The target is human HMCES, a protein that shields abasic sites in single-stranded DNA.

Target sequence: CGRTSCHLPRDVLTRACAYQDRRGQQRLPEWRDPDKYCPSYNKSPQSNSPVLLSRLHFEKDADSSERIIAPMRWGLVPSWFKESDPSKLQFNTTNCRSDTVMEKRSFKVPLGKGRRCVVLADGFYEWQRCQGTNQRQPYFIYFPQIKTEKSGSIGAADSPENWEKVWDNWRLLTMAGIFDCWEPPEGGDVLYSYTIITVDSCKGLSDIHHRMPAILDGEEAVSKWLDFGEVSTQEALKLIHPTENITFHAVSSVVNNSRNNTPECLAPV

The binder is a 123-residue nanobody, numbered sequentially along its chain, and it starts as: EVQLVESGGRLVRTGGSLRLSCAASGRTFSTYAMGWFRQAPGKEREVVAAISWSGGITWHADFVKGRFTISRDNAKNTVYLQMNSLKPEDTAVYYCAARLYTLYDSPKEYDYWGQGTQVTVSS

Folding the sequences together gives this model.
């Protein structure tokens, strides 16, 4: 998983993240660093995307079931990284394989600190390798959506009303992530950054790609992954598995260029 | 934080029409997606129709499509279910329910519930 869409305006995104705390109280997540949120149909590594994490990461004695939403850098920068420029990291931290997460220091250490997050997206892109050619077919992959009577066309750019019919009730993809906090050696703000945990693809996606993000399907899974105050690392890792509750459609090659940020990136072809 | 009171349930003949209302008390009705649910004796509660917080998105179960219509009036803090072409199998207690912003087609996603109103359809 190396490309996502996360294009909703901040207010729409926040409403899509309504949740219940452990007492059954309806809440919206509280934003941190909202000005760093950069919505786009075409997010790539090193860009900022919103994640959910427990309030307990920020406030001593906070209710660990309460959620913060914050933009973080995609591509985990370990707290021990010594260079001044994170782009000089010599290994790829865009993703973290679930089968080796407890063996890789870059992921094991923050995971042991309870630094679990939920990475939010409209969905993600994968490129299907076509045998006998160098060409690859991109797909947009997302949770099945409730079919409404006034559903618009995904990716149509024709009117605000069509956009609202598709996106105002969109179910965001919720992926399991690990984050870390890096203090630049020359000073400045602490850098929050994340990796997306990956698993073997479910049968439904195996013809597109052999790996998929670890998807947290439903509020129970999301709550348990986030709640490092009540859910141990060992229990949390039981949530990491493939899911068949996923759908997709082919998209045009417009998405191939990461500078393209238009609804066409995820429109069905 | 929202209190819901349904009204309008009564006995009607097969083929008749009925309009249910759900009055909400609370300053933030416009932040809630609303649903109508029904429960017949011995059966599980099932979703009938739902409407998003703004009213811009609606959903209806297949078994009521073309016969029932959900709507809302945010100025009056009220959600409605217009029920046409009623059948004996529509006999149930009808509940309205609320959750923040987005609609869902499952009762477990809704947090606030009314007391219910009885609809009886005679043959």

The site spans target residues R15 to L28, a loop around I146 to E149, and a helix and loop from K165 to R171. Structures and outcomes here are computed predictions, with no experimental affinity data behind them. Each candidate carries substitutions in the parent sequence, the best binder so far, and is compared with it.

Q: The first candidate has R to F at position 27, L to S at 100 and T to R at 102. Binder R27 has no steady contact, L100 rests on target A18 and Q26, and T102 on target N169. How well does it bind?

A: Probably about as well as before, so the parent stays. S100 hydrogen-bonds to target Q26, R102 bonds to the backbone of target A16 and W170, and F27 remains free. The new bonds may offset lost packing.

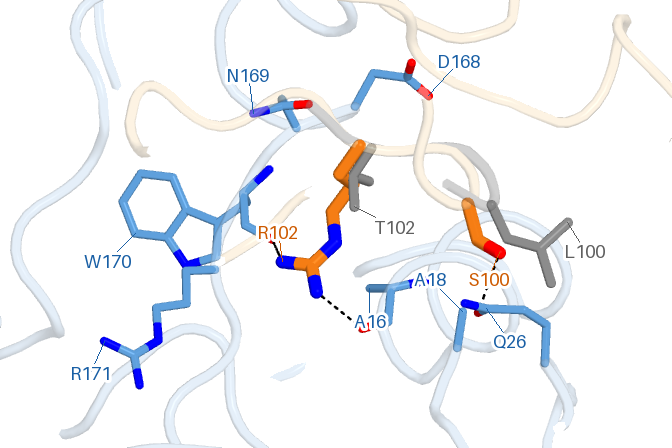
T to R at 102 and L to S at 100 near target A16, Q26 and N169, with old side chains gray, new ones orange and target residues blue. Throughout, dashed lines are the polar contacts of just the one model drawn; the text counts only contacts that most of the models share.

Q: Binder I57, in CDR2, lies against target T148, K165, D168 and N169, while R99 has no lasting contact. Does I to L at position 57, with R to L at 99, sacrifice binding strength?

A: Yes, predicted strength falls sharply, and both are dropped. The binder can no longer be placed reliably. Isoleucine's shape may matter, or R99 may support CDR3, but the effects cannot be separated.

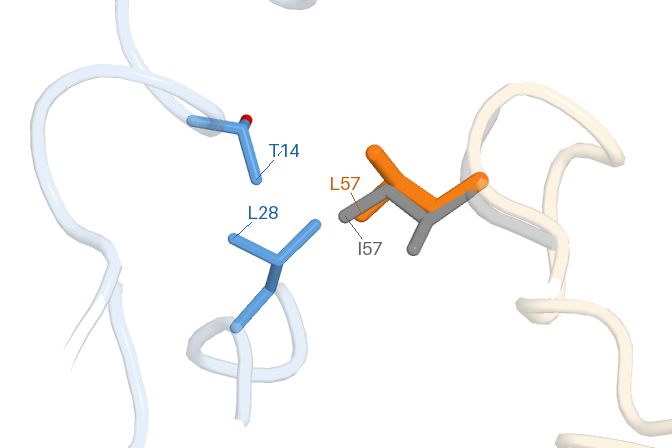
I to L at 57, with the old binder overlaid on the new pose near target T14 and L28.

Q: Binder S54 grazes target D168, L100 touches target A18 and Q26, and L103 touches target I146 while its backbone bonds to N169. Do S to E at position 54, L to S at 100 and L to F at 103 make a better or worse binder?

A: A better one, as modelled, and it becomes the parent. F103 keeps leucine's contacts and adds packing against target T148 and N169, S100 bonds to target Q26, and E54 has no steady partner. The larger ring may cover more surface, though no substitution earns the credit alone.

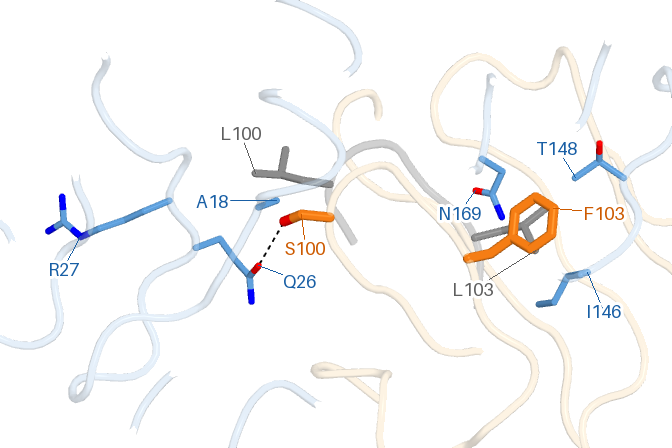
L to F at 103 and L to S at 100 near target Q26, I146, T148 and N169.

Q: Binder W59 leans on target I146. Is W to H at position 59 worth pursuing?

A: No, predicted binding is far worse, so W59 stays. No dependable pose emerges. A smaller, more polar ring probably covers the hydrophobic I146 poorly.

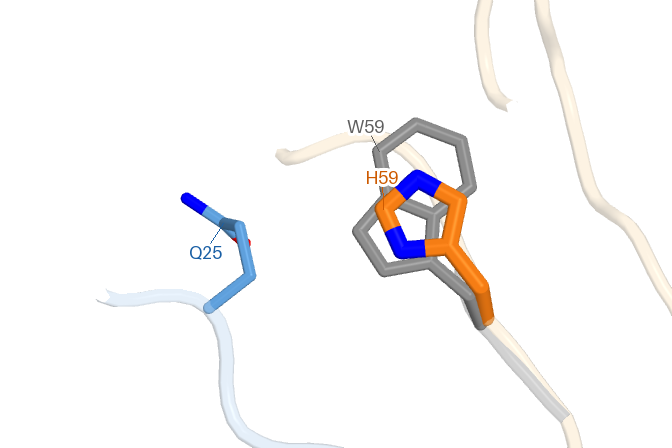
W to H at 59, with the old binder overlaid on the new pose near target Q25.

Q: Binder R27, E54 and R99 all lack steady target contacts. Would R to F at position 27, E to S at 54 and R to K at 99 tighten or loosen the grip?

A: Loosen it greatly, by prediction, leaving the pose uncertain and the parent unchanged. Contacts do not explain this. F27 and S54 are tolerated in other designs, which casts suspicion on losing R99.

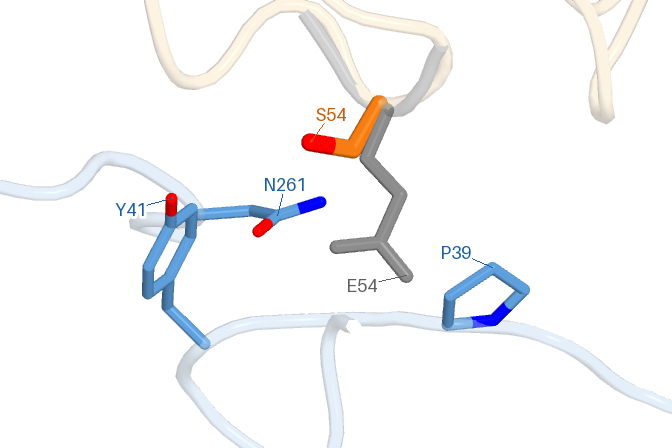
E to S at 54, with the old binder overlaid on the new pose near target P39, Y41 and N261.

Q: Binder T102 touches target N169, while D111 touches target Q20 and bonds to Q26. Does T to Q at position 102, with D to N at 111, improve binding?

A: Yes, predicted binding improves, and both carry forward. Q102 lies against target A16 and N169 and bonds to the W170 backbone, while N111 bonds to target Q20 and Q26. Glutamine's reach may help, as may an amide's ability to both donate and accept hydrogen bonds.

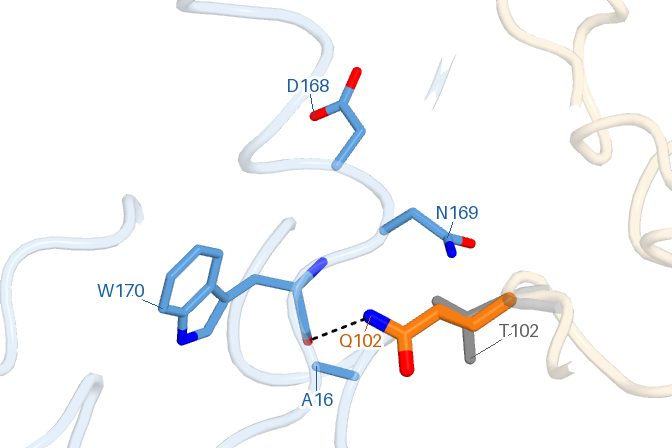
T to Q at 102 near target A16, N169 and W170.

Q: Binder E54 is unengaged, while T58 touches target S151 and bonds to E149 through backbone and side chain. After E to H at position 54 and T to E at 58, how well does the candidate bind?

A: Probably about as well, and neither is kept. H54 bonds to target E164 and D168, but E58 retains only the backbone pairing with target E149. Gains and losses plausibly cancel.

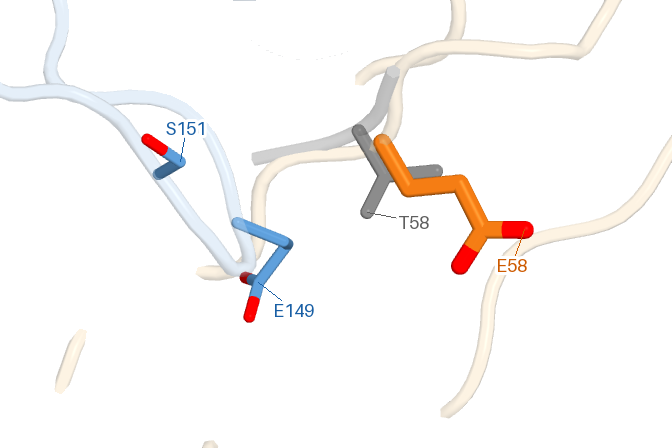
T to E at 58 near target E149 and S151.

Q: Binder F103 covers target I146, T148 and N169, and S106 has no regular partner. Does F to I at position 103, with S to R at 106, sacrifice strength?

A: No, computed strength is roughly preserved, and the parent stands. I103 loses the packing but keeps its backbone bond to target N169, while R106 nears the like-charged target R171. The aromatic ring seems dispensable.

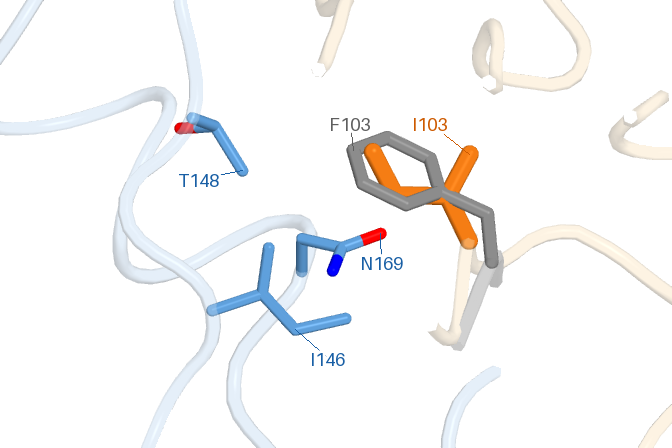
F to I at 103 near target I146, T148 and N169.

Q: Neither binder R27 nor E54 holds on to the target. Do R to F at position 27 and E to R at 54 make a better or worse binder?

A: A slightly worse one, by prediction, so it is set aside. Neither new residue engages the target. Binder G55 and G56 lose backbone bonds to target S151, which may just outweigh gains nearby.

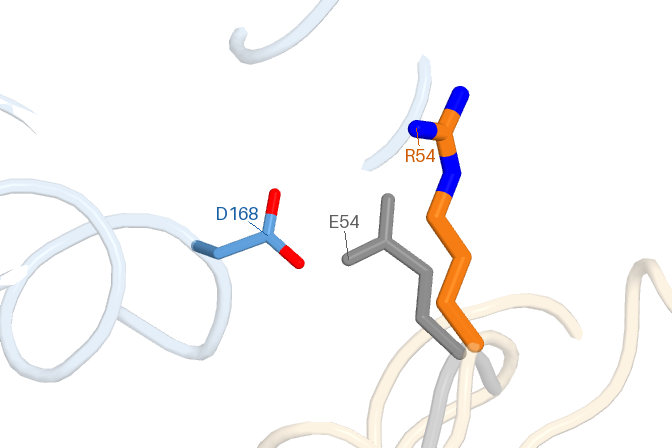
E to R at 54 near target D168.

Q: Binder N111 hydrogen-bonds to target Q20 and Q26. Is N to D at position 111 worth pursuing?

A: No, it is expected to bind worse, so N111 remains. D111 still touches target Q20 but loses those bonds. This lone reversal supports asparagine's contribution: a neutral amide apparently suits these glutamines better than a carboxylate, which only accepts hydrogen bonds and is costlier to bury.

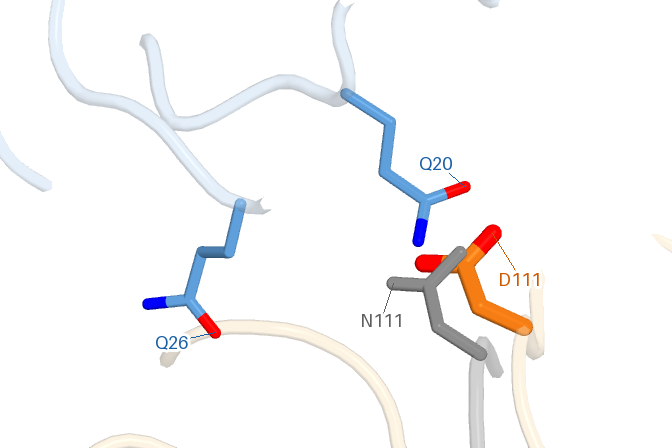
N to D at 111 near target Q20 and Q26.

Q: Binder W59 and F103 both meet target I146, and F103 also reaches target T148 and N169. Would W to Y at position 59 and F to I at 103 tighten or loosen the grip?

A: Tighten it, as modelled, giving a new parent. Both residues still touch I146, and I103 keeps the T148 contact and the backbone bond to N169. The smaller pair may fit together better. Since I103 brings no gain in the earlier candidate with W59, tyrosine may matter, but it is not tested alone.

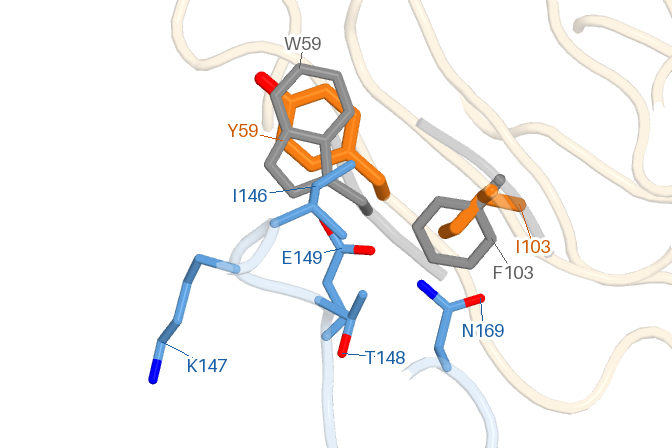
F to I at 103 and W to Y at 59 near target I146, T148 and N169.

Q: Binder I103 contacts target I146 and T148, and D105 also touches I146. Does I to M at position 103, with D to E at 105, improve binding?

A: No, the prediction is roughly neutral, and the parent stays. Both still touch I146, and M103 trades packing against target T148 for N169 while keeping its backbone bond. Similar chemistry likely does a similar job.

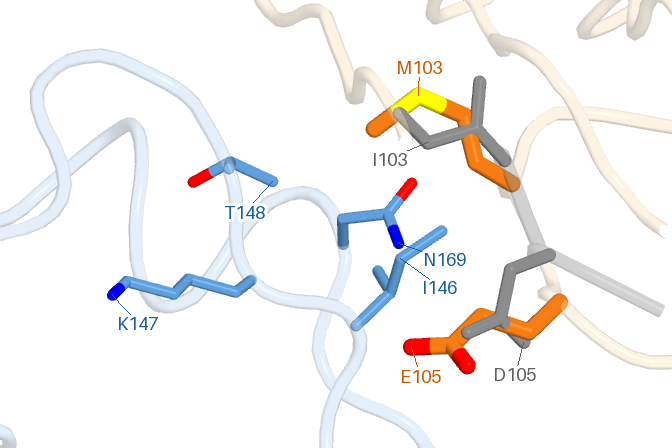
I to M at 103 and D to E at 105 near target I146, T148 and N169.

Q: Binder D105 sits against target I146. After D to Y at position 105, how well does the candidate bind?

A: Probably less well, so D105 is retained. Y105 keeps that contact and bonds to the target K147 backbone, but binder I103 loses target T148 and binder N111 loses its bond to target Q26. The bulky ring may displace CDR3.

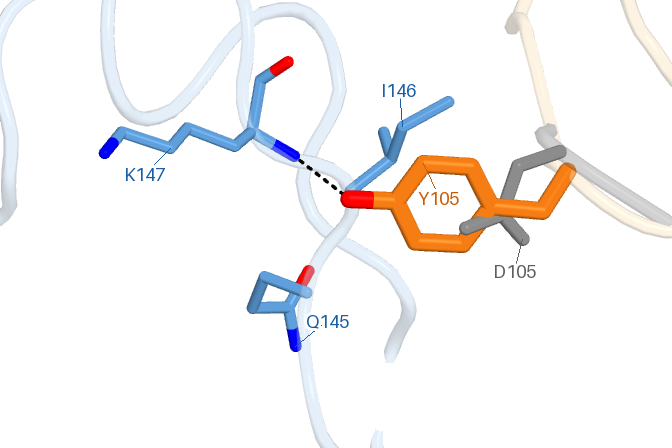
D to Y at 105 near target I146 and K147.

Q: Binder S106 makes no consistent contact. Does S to R at position 106 sacrifice strength?

A: No, predicted strength holds about level, and the parent is unchanged. R106 again approaches target R171, where water perhaps softens the repulsion.

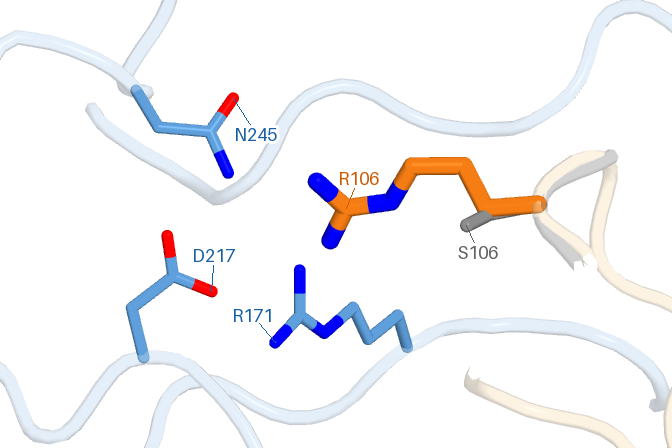
S to R at 106 near target R171, D217 and N245.

Q: Binder S100 hydrogen-bonds to target Q26. Does S to P at position 100 make a better or worse binder?

A: A worse one, as computed, so S100 stays. Proline rests on target A18 and Q26, as leucine does in the starting design, but lacks serine's bond. Its rigid ring may also strain the loop, since binder Y101 and I103 lose some packing.

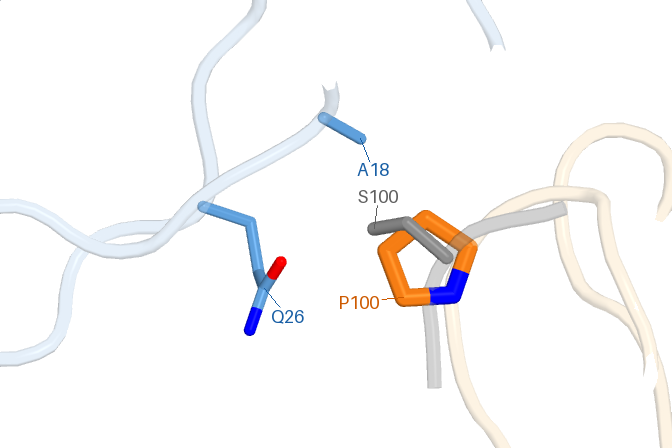
S to P at 100 near target A18 and Q26.

The best design overall is the candidate that introduces Y59 with I103, inheriting E54, S100, Q102 and N111. It is predicted to bind far better than the start, with a confidently modelled interface.

Final sequence: EVQLVESGGRLVRTGGSLRLSCAASGRTFSTYAMGWFRQAPGKEREVVAAISWEGGITYHADFVKGRFTISRDNAKNTVYLQMNSLKPEDTAVYYCAARSYQIYDSPKEYNYWGQGTQVTVSS

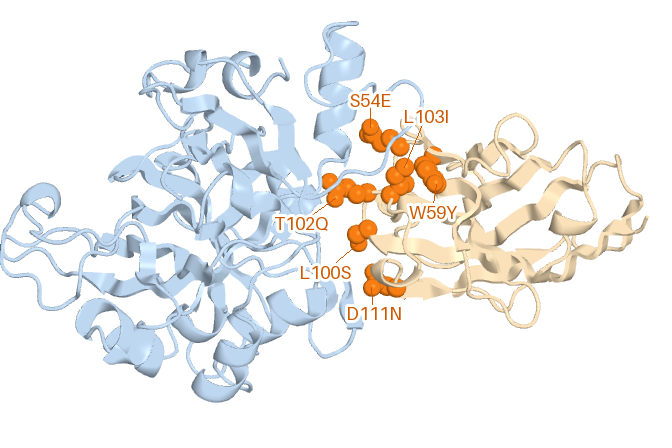
The whole final complex, with the target pale blue, the binder pale orange and side chains that differ from the start as orange spheres.

The predictions favor hydrophobic cover for target I146: tyrosine at binder position 59, paired with isoleucine or methionine at 103. They favor neutral polar side chains elsewhere in CDR3, with S100 facing target Q26, N111 facing target Q20 and Q26, and, less certainly, Q102 reaching the target W170 backbone. Backbone bonds from binder 58 to target E149 and from binder 103 to target N169 persist as those side chains vary.

They disfavor histidine at binder position 59, proline at 100, tyrosine at 105 and aspartate at 111. Binder I57 and R99 are safest left alone, although neither is changed in isolation.